Mutational analysis of a nanobody modelled against a phage gp6-like connector protein

The target is a phage gp6-like head-tail connector protein from Hyphomicrobiales, possibly a single domain of it. The binder is a 113-residue nanobody (VHH).

Target sequence: MHSRVVVIAPPQPVLTATAVKAAIPALAGVADGLLDGLIAAATEEIDGPTGWLGRAIGRQTLELRCSAFPCRGEWLSLPFPPFVDVTEIAFTAPDGTDGVVASEVYRSRDGNVGLAPGKSWPAVACEPGSVRIRYRAGYEPDAVPAKVKSALALRVSELSHVGAGDPSLKKEVVEGVGSQEWERGNARPAISQAVESLLSGLKVYSL

Starting nanobody: DVQLQASGGGSVQAGGSLRLSCVASQNVSIFENVGWYRQVPGSQRERVALIYGDRIIYAGSVEGRFTISRDNAKNSIYLQMNNLKPEDSAVYYCRASLLVDYWGQGTQVTVSS

The site on the target combines loop residues Q12–T16 and E140–A143 with helical residues T18, A19, A22, A23, A146, K149, S150 and A153. Numbering is sequential along each chain and follows no antibody scheme. Every structure and binding effect described here is a computational prediction, not a measurement. Each candidate carries nanobody mutations chosen by a script and is compared with the current lead, initially the starting nanobody.

(1) E32Q+L99K alters CDR1 residue E32, which rests against target T16, and CDR3 residue L99, which contacts target A23 and K149. Per the model, the pair probably impairs recognition severely, and it is dropped. No reliable binding arrangement emerges. Removing an acid and adding a base near target K149 may be unfavorable, but neither mutation can be blamed individually.

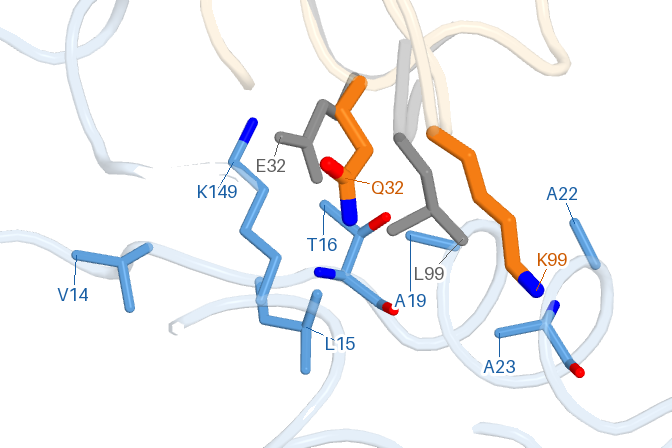
E32Q+L99K overlaid on the earlier pose near target T16, A23 and K149, with old side chains gray, new ones orange and target residues blue. Only one of the repeated predictions is pictured each time, with dashes for its possible hydrogen bonds; the text counts only contacts that most of the models share.

(2) Y52P+R55H changes CDR2, where Y52 hydrogen-bonds to the backbone of target P13 and V14 and lies against P13 and P141, while R55 hydrogen-bonds to target Q12. The pair tends to leave predicted binding about the same and is not kept. P52 retains only P141, and H55 has no stable partner. The lost bonds may be dispensable, or offset by a new one from nanobody S97 to target K149.

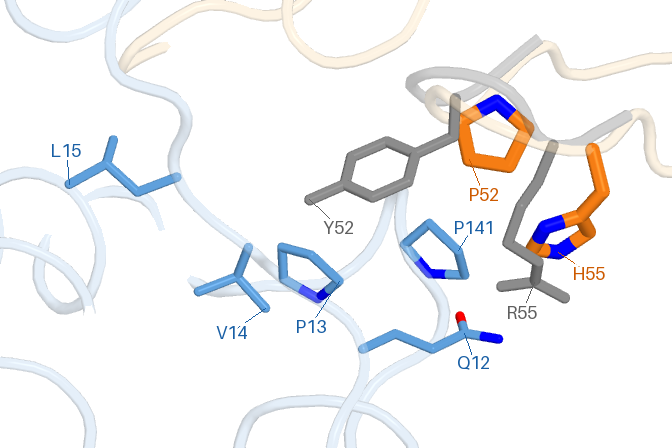
Y52P+R55H with target Q12, P13, V14 and P141.

(3) L98M replaces a CDR3 leucine that covers target T18, A19 and A22. Introduced into this binder, it is a neutral change for predicted binding and is not retained. M98 keeps A19 and A22, and both its backbone and nanobody S97 hydrogen-bond to target K149. One nonpolar side chain apparently substitutes adequately for another on this alanine-rich helix.

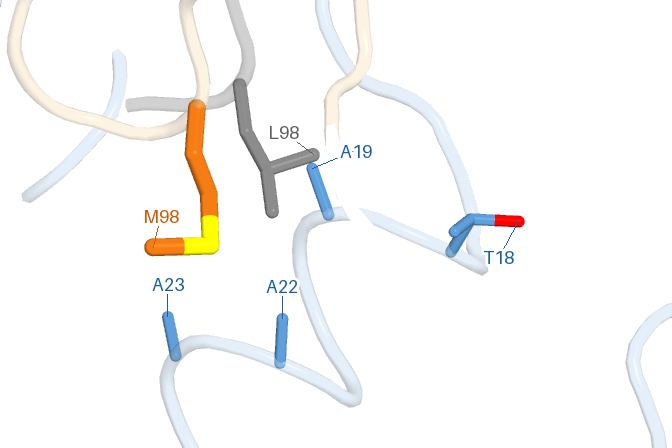
L98M with target T18, A19, A22 and A23.

(4) I30M+Y52E changes CDR1 residue I30, which only grazes target T18, and Y52, which bridges target P13, V14 and P141. Against the current lead, the computed advantage goes heavily to the lead. The candidate cannot be placed with confidence. A carboxylate among prolines and backbone carbonyls is the likelier cause, although I30M is not tested separately.

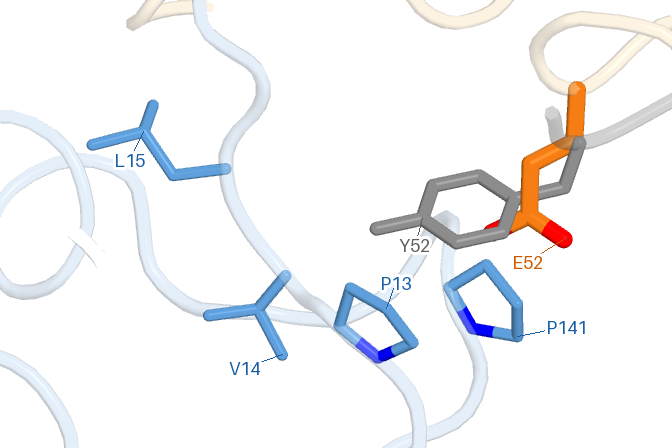
Y52E with target P13, V14, L15 and P141.

(5) Y52K+R95H replaces the same tyrosine together with CDR3 residue R95, which touches target D142 and hydrogen-bonds to its backbone. Per the model, recognition probably suffers greatly, and the pair is discarded. The complex has no dependable geometry. Either a charge beside the target prolines or the loss of arginine could be responsible.

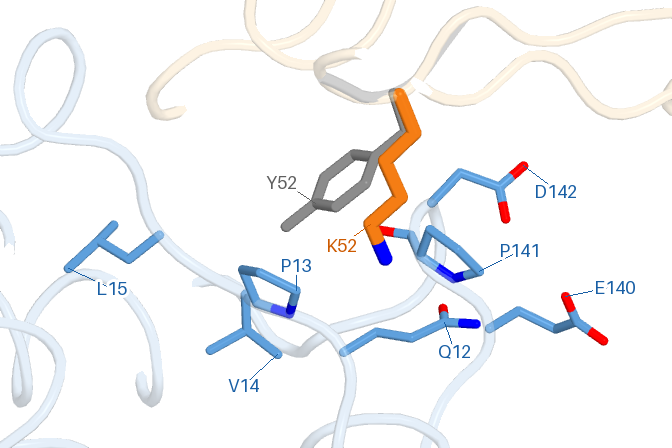
Y52K+R95H overlaid on the earlier pose, showing K52 near target P13, V14, P141 and D142.

(6) Consider R95H alone, again replacing the arginine bonded to target D142. It tends to leave computed binding unchanged and is not adopted. H95 makes no persistent contact, while nanobody E32 gains a hydrogen bond to the backbone of target T16. This tolerance points to Y52K as the main liability in candidate 5.

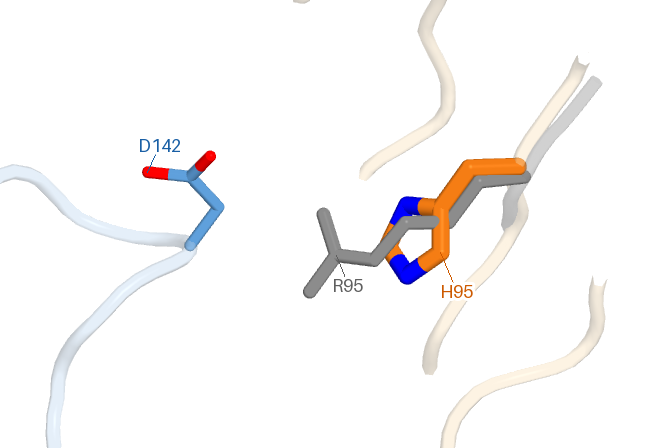
R95H with target D142.

(7) N33T+L50Y changes CDR1 residue N33, at the margin of target P141 and K149, and CDR2 residue L50, which leans on target D142. Introduced into this binder, the pair is a large predicted improvement and becomes the current lead. Y50 lies across P141 and D142 and hydrogen-bonds to target E140, whereas T33 only brushes D142. Nanobody E32 and Y52 make new contacts with target T16, while framework R47 gives up its salt bridge to E140. Fuller coverage of both target loops may explain the gain, but the credit belongs to the pair.

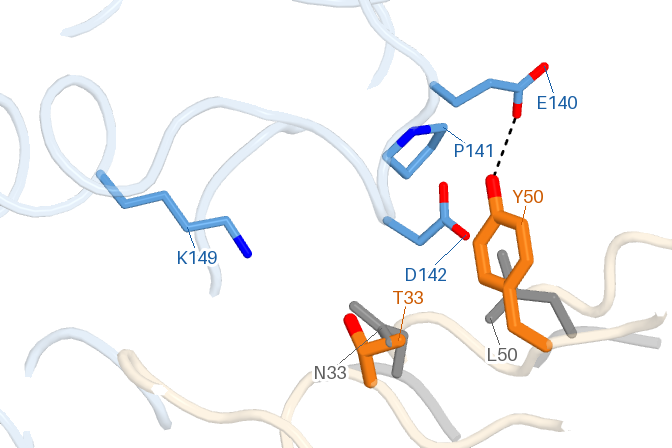
N33T+L50Y with target E140, P141, D142 and K149.

(8) Y50R exchanges the tyrosine spanning target E140, P141 and D142 for a basic residue. In predicted binding, the current lead wins by a wide margin. No trustworthy complex is obtained. Despite the neighboring acids, this position may need nonpolar surface more than a complementary charge, particularly with nanobody R47 and R95 already at D142.

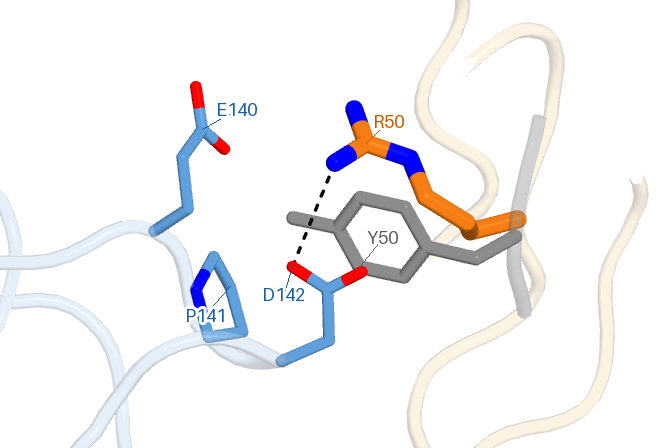
Y50R with target E140, P141 and D142.

(9) Y50Q puts a neutral amide in place of the same ring over target E140–D142. Per the model, it probably weakens recognition drastically, and Y50 stays. The binding mode is again uncertain. Glutamine could in principle bond to E140, so hydrogen-bonding capacity alone seems insufficient.

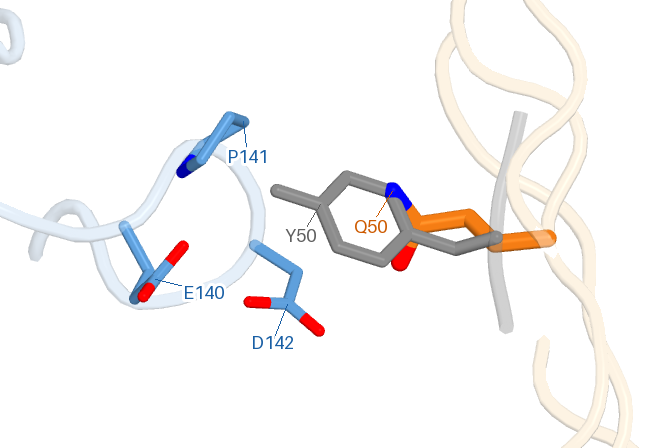
Y50Q with target E140, P141 and D142.

(10) Consider Y52F. In the current lead, Y52 hydrogen-bonds to the backbone of target V14 and L15 and contacts V14, T16 and P141. The mutation tends to improve predicted binding and is carried forward. F52 sits against target P13, V14, L15, T16 and P141. Without its hydroxyl, the ring presumably settles better between the loops and avoids the cost of burying a polar group.

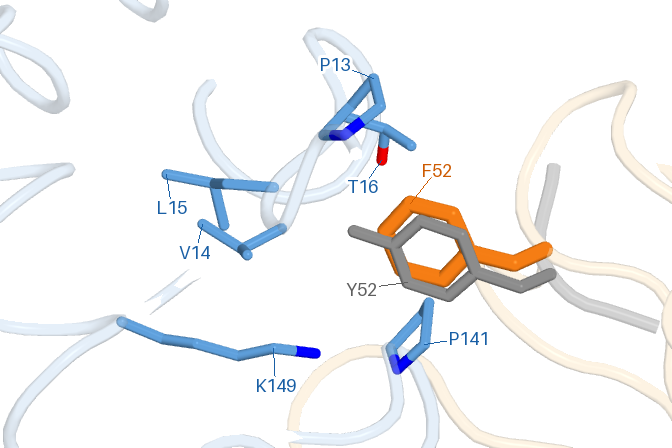
Y52F with target P13–T16 and P141.

(11) R95Y removes an arginine that now forms a salt bridge and a backbone hydrogen bond with target D142. Introduced into this binder, it is a setback for predicted binding and is rejected. Y95 finds no lasting partner, and nanobody Y50 switches its hydrogen bonding from target E140 to D142. Since histidine was tolerated in the starting design, the cost may reflect tyrosine's bulk or the changed surroundings as well as the lost charge.

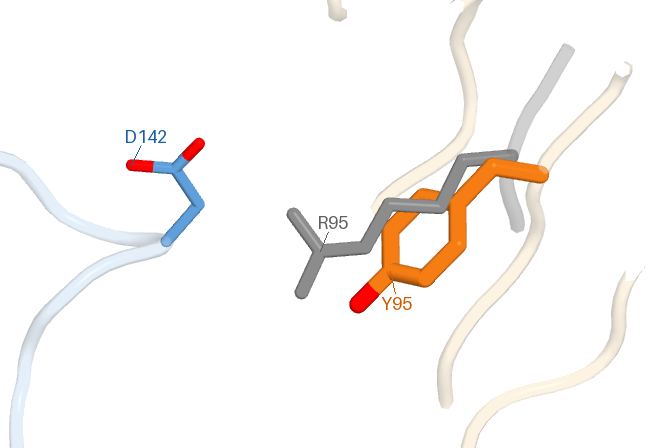
R95Y with target D142.

(12) Y50L restores the original leucine in place of the tyrosine contacting target E140, P141 and D142. Against the current lead, the computed result is a tie, and Y50 is kept. L50 touches only D142, and nanobody R95 loses its bonds to that residue. In possible compensation, nanobody R55 forms a salt bridge with E140 and I57 contacts E140 and P141. Hydrophobic character thus appears sufficient here, which cautions against crediting candidate 7 to tyrosine alone.

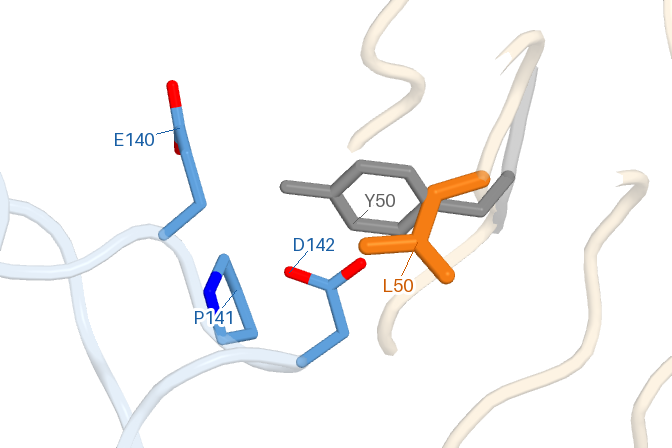
Y50L with target E140, P141 and D142.

(13) F52D+R95Y replaces the ring between target P13–T16 and P141, along with the arginine paired with target D142. Per the model, recognition is probably much poorer, and the lead stands. No credible placement results. R95Y alone was less damaging, suggesting that a charge at position 52 adds its own penalty.

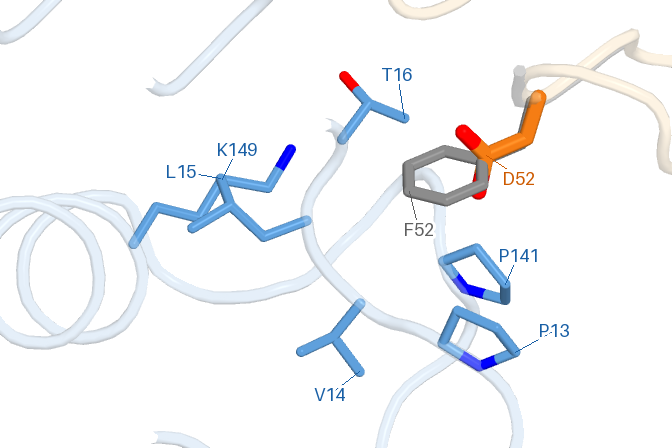
F52D+R95Y overlaid on the earlier pose, showing D52 near target P13–T16 and P141.

(14) Consider F52L, an aliphatic replacement for the ring that contacts target P13–T16 and P141. It tends to worsen predicted binding sharply and is dropped. L52 reaches only P141, and nanobody Y50 loses its bond to target E140. Hydrophobicity alone seems inadequate, and ring shape may matter. The contacts do not explain why proline, also limited to P141, was tolerated alongside R55H in the starting design.

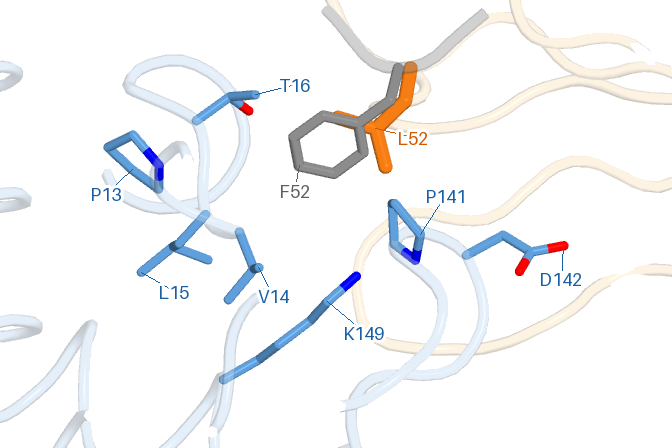
F52L with target P13–T16, P141 and D142.

(15) L98N+L99F changes adjacent CDR3 leucines, L98 on target T18, A19 and A22, and L99 on target A22 and A23. Introduced into this binder, the pair improves predicted binding and becomes the current lead. N98 keeps A19, and its backbone hydrogen-bonds to target K149. F99 extends across target L15, A19, A23, K149, S150 and A153. The larger ring plausibly fills space left by small side chains between the helices, although its contribution is not isolated.

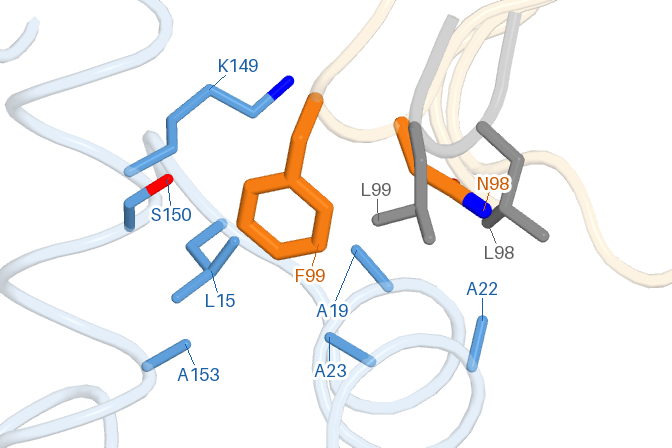
L98N+L99F with target L15, A19, A23, K149, S150 and A153.

(16) E32W replaces a glutamate that now hydrogen-bonds to the side chain and backbone of target T16, touches A19 and forms a salt bridge with K149. The computed comparison strongly favors the current lead, which is retained. W32 contacts target L15, A19 and K149 without those polar bonds, while nanobody N98 loses A19 and F99 loses L15 and A19. The indole probably both removes a polar anchor and crowds CDR3.

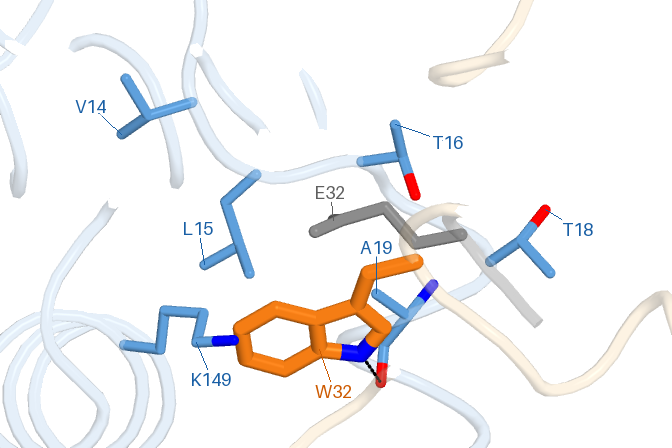
E32W with target L15, T16, A19 and K149.

(17) E32L+Y50Q changes the glutamate linking target T16 and K149 and the tyrosine over target E140–D142. Per the model, the pair probably impairs recognition profoundly and is not kept. The binder has no reliable position. Y50Q was already highly damaging in an earlier lead, so the effect of E32L remains unresolved.

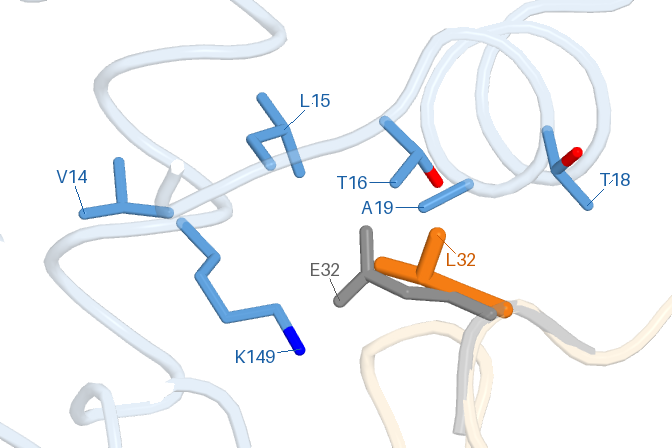
E32L+Y50Q overlaid on the earlier pose, showing L32 near target T16, A19 and K149.

The best design overall is candidate 15, carrying N33T+L50Y+Y52F+L98N+L99F. It is predicted to bind far better than the starting nanobody, and its interface is modelled with confidence.

Final nanobody: DVQLQASGGGSVQAGGSLRLSCVASQNVSIFETVGWYRQVPGSQRERVAYIFGDRIIYAGSVEGRFTISRDNAKNSIYLQMNNLKPEDSAVYYCRASNFVDYWGQGTQVTVSS

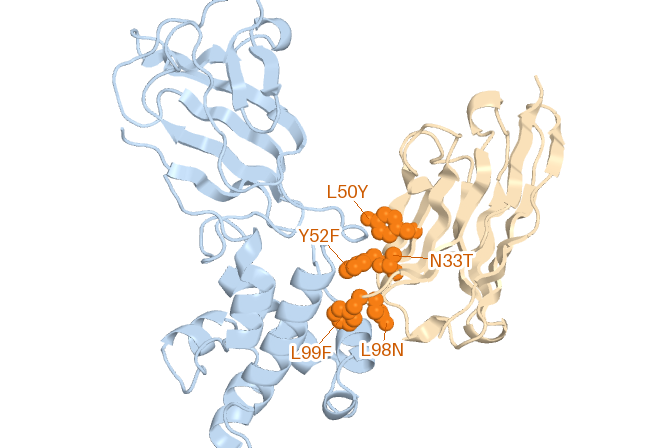
The whole final complex, with the target pale blue, the binder pale orange and side chains that differ from the start shown as orange spheres.

For this target, the predictions favor nonpolar contacts supported by polar anchors. Nanobody position 52 does best with phenylalanine between target P13–T16 and P141, and position 50 needs a hydrophobic residue, tyrosine or leucine, beside target D142. Phenylalanine at 99, tested together with N98, suits the surface between the target helices, while position 98 appears permissive. The favored anchors are nanobody E32, linking target T16 and K149, and framework Y37 and R47 with CDR3 R95 around target D142. Of these, Y37 and R47 are never varied, and R95 tolerates histidine in the starting design.

The predictions argue against arginine or glutamine at nanobody position 50, leucine at 52, tryptophan at 32 and tyrosine at 95. Charged residues at 52 and the E32Q+L99K pair also appear best avoided, although that evidence comes only from combined mutations.